User: The target is a DUF5615 domain-containing protein from the Terrabacteria group, possibly just one domain of it, and the binder is an 88-residue minibinder.

Target sequence: MRLLLDAHFDPAVARTLRERGHDVMAAVDLGPEVYQASDAELLEFAAAESRALVTRNVRDFVLLHAEWLAQERSHAGIILVHTRTIPQGERGAEIRALERLLRKPPAVDLADSVIWLRP

Starting binder sequence: VIIFRRPRPKSSSSKKSEKERAKQQLEFLVKLILSFLKLIHGESSEEQVELEKEIRRLFREGAKKSGSSEKDYLEVLRRILDYVLDEQ

The predicted pose of the binder on its target:
């Protein structure tokens, strides 16, 4: 499973997961064309790289997914993170939750799927 | 060199396709919201059951008012998301 963290995640989260052998990139490490991209452009980039997009921008990406579903456009997955379960800025909690998912991925890939990250 | 592309059906089936797209969006939203409620509140409670009923009611009302317009339908989805995610 390959992940892209949106620009709201500290790149240290991705770096720690990479040190542990996971394929995780942070948008902030990929230059302004990525971390300044619109939601649609970011999802397009993630899809082209076969990366599930990890985001705290729940509302906008749920709506974007609904638009893509209607347009029959594909992506490699959207992983939603809610502050009530994983507080923003709590890198330890973010790393633990993401690594749990990476170690026990769904039996079916995340293509065209939207899921909540479990704490 | 001519690249053959199969044309997609258009206007004659657009209402049927639009209705099926709306159904897919409904099923996605309902599943997502129910999974969120389970994530936040745990397994079934009376409050969770009432929230589920209210979400389904709002969706039915919004879909009825929006008809088949994708733009208006997405606005209904936005309203329901605001209700669920911004609850205090």
């Amino acid at each position: 499973m390959r992940l892209l963290l949106d620009a709201h995640f500290d790149p240290a989260v991705a770096r720690t997961l990479r040190e542990r052998g996971h394929d995780v990139m942070a948008a902030v490490d990929l230059g302004p064309e990525v971390y300044q991209a619109s939601d649609a452009e970011l999802l397009e980039f993630a899809a082209a790289e076969s990366r599930a997009l990890v985001t705290r921008n729940v509302r906008d990406f749920v709506l974007l997914h609904a638009e893509w579903l209607a347009q029959e456009r594909s992506h490699a997955g959207i992983i939603l993170v809610h502050t009530r379960t994983i507080p923003q800025g709590e890198r330890g909690a973010e790393i633990r939750a993401l690594e749990r998912l990476l170690r026990k991925p769904p039996a079916v890939d995340l293509a065209d799927s939207v899921i909540w990250l479990r704490p | 060199v001519i690249i053959f592309r199969r044309p997609r059906p258009k206007s004659s089936s657009s209402k049927k396709s639009e209705k099926e797209r709306a159904k897919q969006q409904l099923e996605f939203l309902v599943k997502l919201i129910l999974s969120f409620l389970k994530l936040i509140h745990g397994e079934s409670s009376e409050e969770q059951v009432e929230l589920e009923k209210e979400i389904r009611r709002l969706f039915r009302e919004g879909a009825k008012k929006s008809g088949s317009s994708e733009k208006d339908y997405l606005e209904v989805l936005r309203r329901i998301l605001d209700y669920v995610l911004d609850e205090q």

Where does the binder sit?

Reply: Its first and third helices cover a target surface made of the helix around V62 and A66, the strand carrying V114 and W116, and nearby loops. All structures and binding outcomes here are computed, and none rests on experiment.

User: With that as the baseline, what does F28Y+S35D do?

Reply: Predicted binding is weaker. In the binder's first helix, F28 lies against target V62, H65 and V114, and S35 hydrogen-bonds to target W116. Neither replacement keeps a steady contact, though their separate effects are unclear.

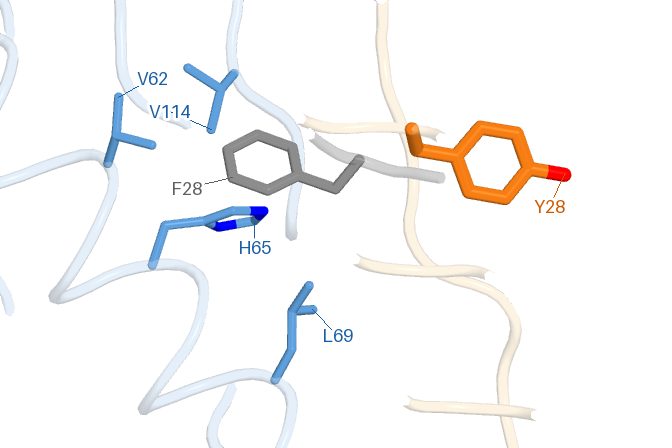
F28Y beside target V62, H65, L69 and V114, with the old side chain gray, the new one orange and target residues blue. Throughout, dashed lines are the polar contacts of just the one model drawn; the text goes by what most predictions agree on, which may be fewer bonds.

User: What about L85F, in the third helix?

Reply: It is predicted to be damaging. Leucine only grazes target V58, while phenylalanine rests against V58 and W116. However, binder R21, Q24 and Q25 lose their packing against the target helix, which may outweigh that gain.

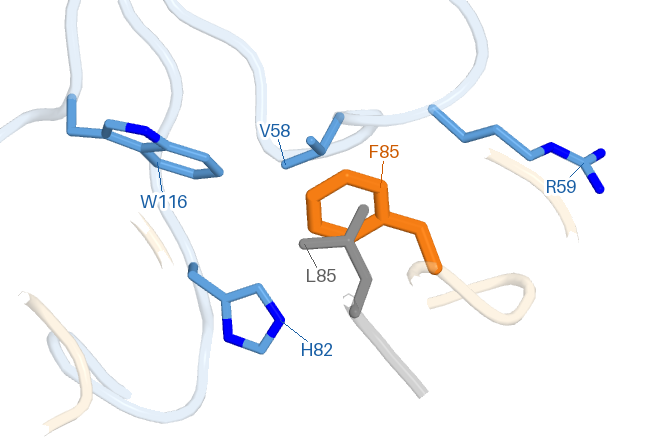
L85F with target V58, R59, H82 and W116.

User: And S35F?

Reply: Predicted binding is far weaker, and the binder cannot be placed reliably. A bulky ring cannot replace serine's hydrogen bond to target W116 and may not fit beside it.

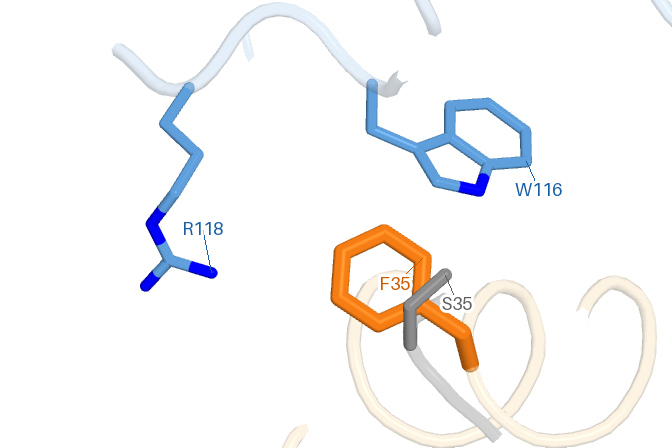
S35F near target W116 and R118.

User: How does I2K+F28Y+F36G fare?

Reply: This design is predicted to be advantageous and becomes the baseline. Binder Y28 now hydrogen-bonds to target H65 and lies against H65 and L69, using both hydroxyl and ring. G36 gives up phenylalanine's packing on target H82 and W116, while binder I40 reaches H82. K2, in the N-terminal loop, just brushes target I115. Removing a large ring may let the helix settle differently, but no substitution can be credited alone.

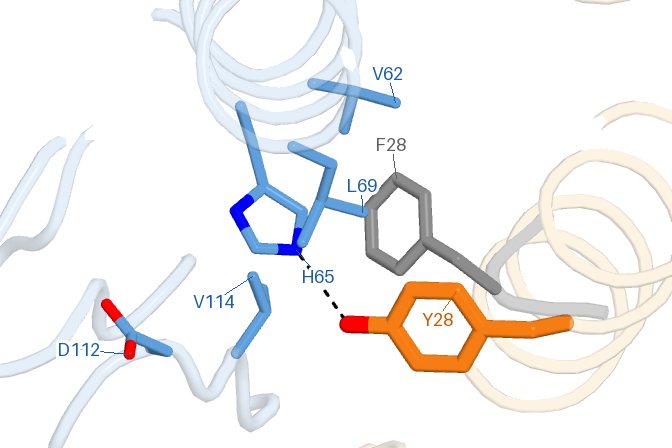
F28Y among target V62, H65, L69, D112 and V114.

User: What happens with R5W+L32W?

Reply: It is predicted to be severely damaging, leaving no dependable binding pose. Binder R5 forms a salt bridge with target D109 and hydrogen-bonds to its backbone and to S113, a network tryptophan cannot reproduce. Binder L32 fits against target V114 and W116, where tryptophan may be too large. Either change could be responsible.

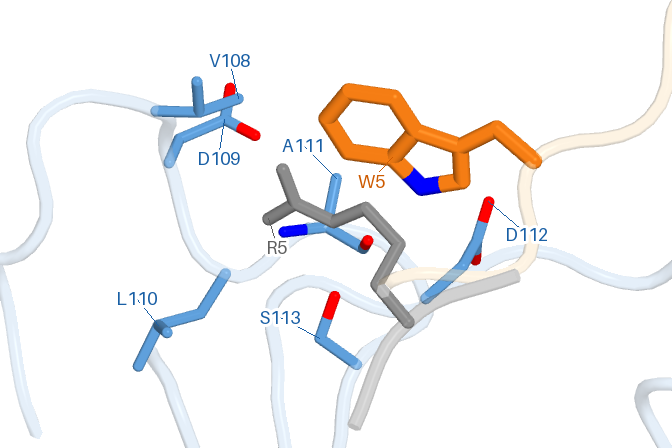
R5W laid onto the earlier design's pose, with target V108 through S113.

User: And K2I+L32F+R78H?

Reply: Binding is predicted to weaken. Binder I2 only skims the target strand. F32 keeps leucine's contacts and adds target L80 and I115, while H78 trades an unfavorable approach to positively charged target R59 for packing on L63. These look like gains, and although binder L81 loses R59, the contacts do not really explain the result.

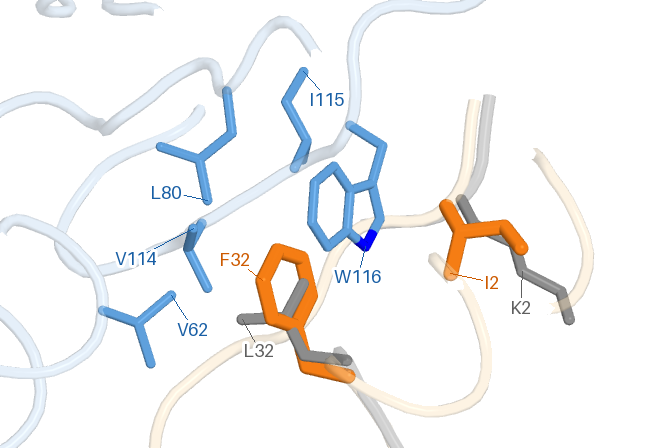
L32F and K2I with target V62, L80, V114, I115 and W116.

User: What does R8Y+L39K do?

Reply: The pair is predicted to be damaging. Binder position 8 has no steady contact either way. First-helix L39 packs against target W116 and R118, which lysine hardly reaches, perhaps because its positive charge is unwelcome beside arginine.

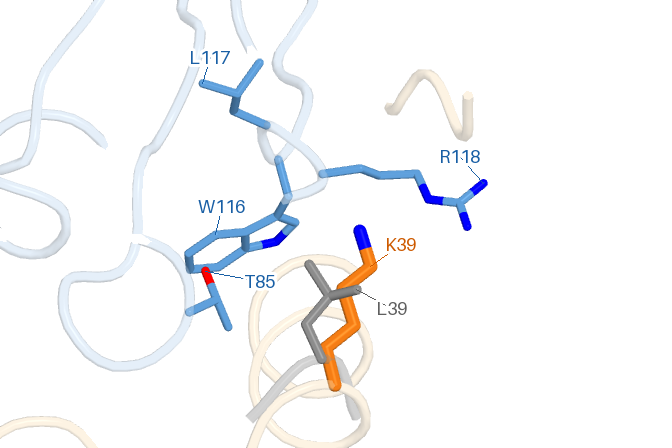
L39K near target T85, W116, L117 and R118.

User: How about L29F+I40V+D82E?

Reply: It is predicted to be tolerated, and the baseline stays. Binder position 29 extends its reach from target A66 to V62, H65 and L69 as well, and V40 keeps isoleucine's contacts with target H82 and R84. Binder E82 loses aspartate's salt bridge to target R59. Gain and loss may cancel, or both may be minor.

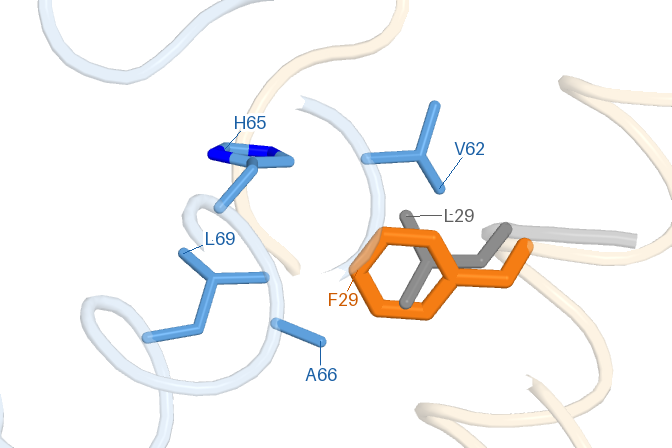
L29F with target V62, H65, A66 and L69.

User: And Y73N?

Reply: Predicted binding is essentially unchanged, so it is not adopted. This third-helix tyrosine only grazes target A66 and asparagine makes no steady contact, suggesting the position contributes little.

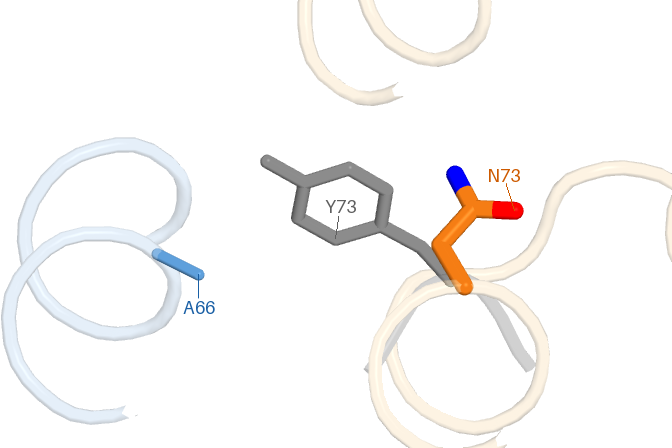
Y73N near target A66.

User: What comes of F4A+L74Y+L81E?

Reply: Predicted binding falls sharply, and no reliable pose emerges. In the baseline, binder F4 makes a backbone hydrogen bond with target V114, L74 rests on target A66 and E67, and L81 covers target R59, V62 and L63. Placing glutamate against those last two hydrophobic residues is a plausible cause, though the other substitutions may contribute.

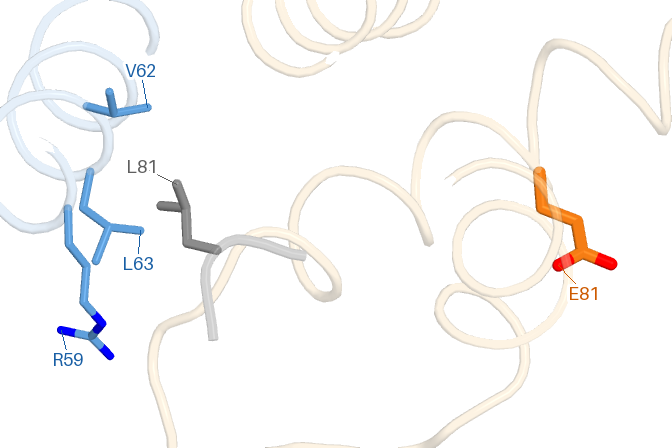
L81E laid onto the earlier design's pose, with target R59, V62 and L63.

User: What about G36V+L77V+D82W?

Reply: These are predicted to be highly damaging, with the binder's placement again uncertain. Valine adds bulk where binder G36 approaches target W116, and shortens binder L77, which contacts target V62 and L63. Tryptophan removes the salt bridge to target R59. The D82E design loses that bridge without predicted harm, so bulk or disturbed packing seems the likelier cause.

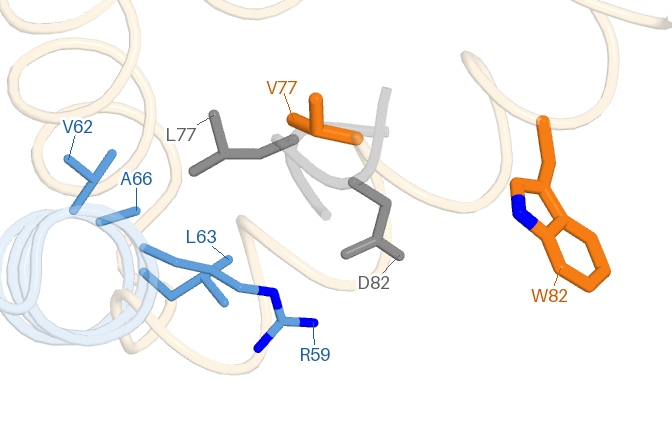
D82W and L77V laid onto the earlier design's pose, with target R59, V62, L63 and A66.

User: And R6M?

Reply: Predicted binding is stronger, making this the new baseline. Arginine at this binder loop position has no steady partner, whereas methionine settles against target L69, and binder F4 gains packing on target V114. A flexible hydrophobic side chain suits a leucine surface and may help secure the loop.

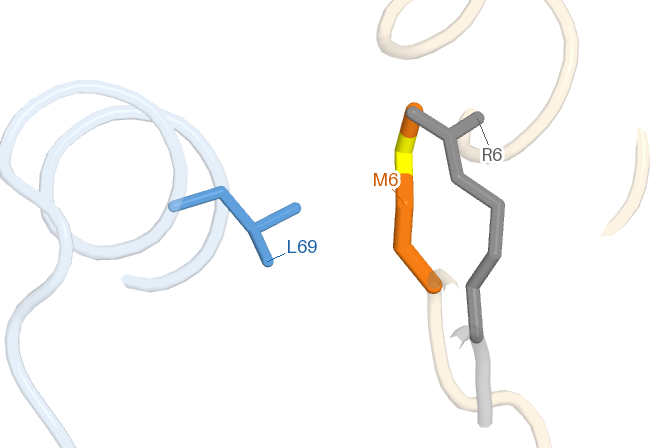
R6M beside target L69.

User: What does V1M do?

Reply: It is predicted to be tolerated, without displacing the baseline. At the binder's N-terminus, methionine keeps valine's contacts with target P106 and I115 and adds L101, for no evident benefit.

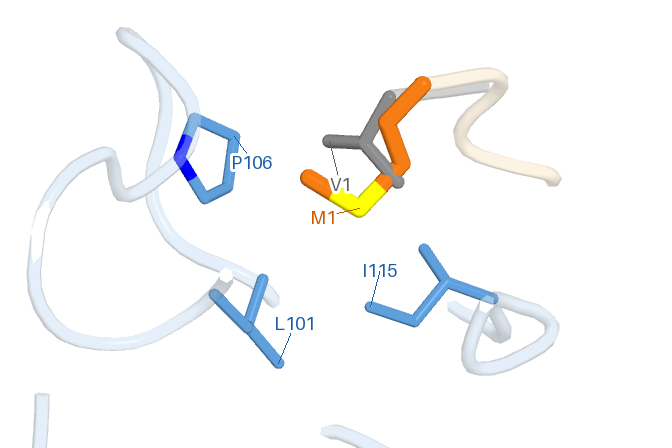
V1M with target L101, P106 and I115.

User: How does I3F+L32F+S35L fare?

Reply: Weaker binding is predicted. Binder I3 nestles among target P106, L110 and I115, but phenylalanine finds no steady contact, and neighboring F4 loses its backbone hydrogen bond to target V114. The ring may be dislodging the loop. Binder F32 again broadens its contacts, while position 35 only brushes target W116 before and after.

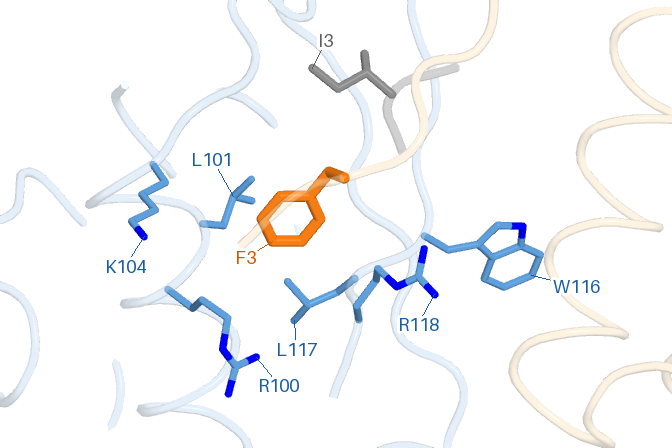
I3F with the old binder laid onto the new pose, showing target R100, L101, K104, W116, L117 and R118.

User: And R5K+L81A?

Reply: This design is predicted to be damaging. Binder K5 keeps a hydrogen bond to the backbone of target D109 but loses the salt bridge and the bonds to A111 and S113, suggesting that charge alone cannot replace arginine's branched head. Binder F4 also lets go of target V114. In the third helix, A81 retains target L63 but loses R59 and V62.

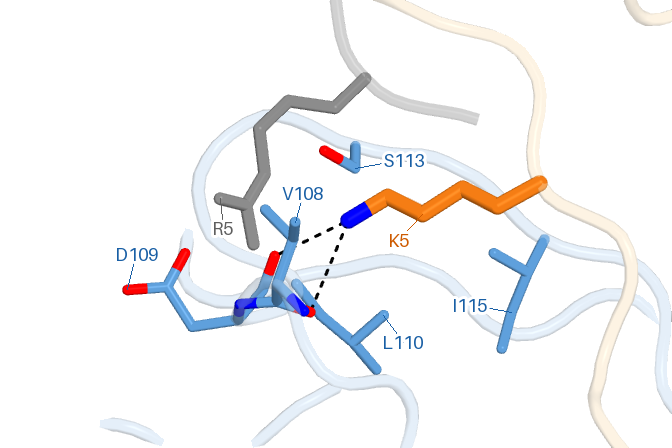
R5K with the old binder laid onto the new pose, showing target V108, D109, L110, S113 and I115.

User: What about H41Y+L85F?

Reply: The pair is predicted to be advantageous and becomes the baseline. Binder H41 has no steady contact, whereas tyrosine lies against target R84. Binder F85 keeps leucine's contacts with target V58 and R59 and adds H82 and W116, both good partners for an aromatic ring. L85F alone weakens predicted binding in the starting design, so any benefit probably depends on Y41 or the earlier substitutions.

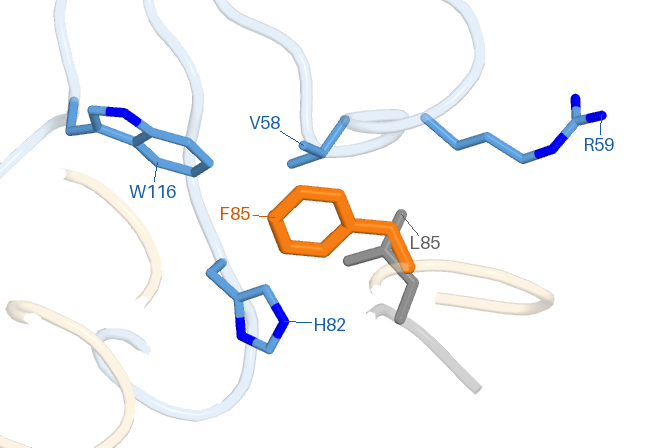
L85F against target V58, R59, H82 and W116.

User: Which design is best overall?

Reply: The one carrying I2K+R6M+F28Y+F36G+H41Y+L85F. Its predicted binding is far stronger than the starting design's, and its interface is modelled with confidence.

Final binder sequence: VKIFRMPRPKSSSSKKSEKERAKQQLEYLVKLILSGLKLIYGESSEEQVELEKEIRRLFREGAKKSGSSEKDYLEVLRRILDYVFDEQ

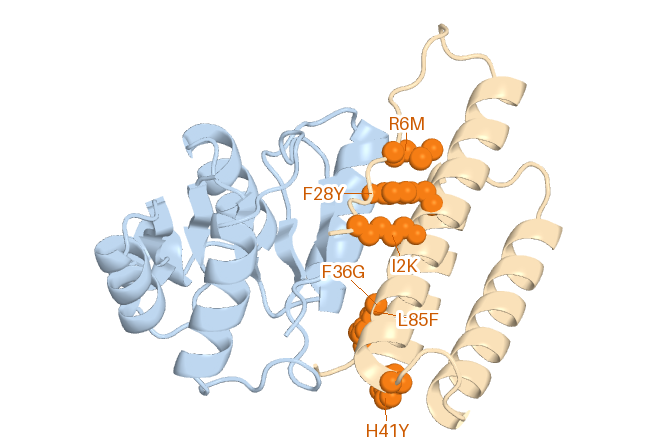
The final complex, with the target pale blue, the binder pale orange and side chains that differ from the start as orange spheres.

User: So what does this target want from a binder?

Reply: The predictions favor an N-terminal loop lying along the target strand, with binder I3 against target P106, L110 and I115, the F4 backbone paired with target V114, arginine at binder position 5 for target D109 and S113, and methionine at 6 for target L69.

In the helices, they favor leucines at binder positions 32 and 39 near target W116 and R118, and at 74, 77 and 81 along the target helix. Binder Y28, Y41 and F85 suit target H65, R84 and W116 respectively, alongside glycine at binder position 36, though these are favored only in combination.

They argue against bulk at binder position 35 and, less certainly because other substitutions accompany them, against rings at 3 and 32, replacing R5, shrinking L81, and charges at 39 or 81. Extra contacts alone do not ensure stronger predicted binding.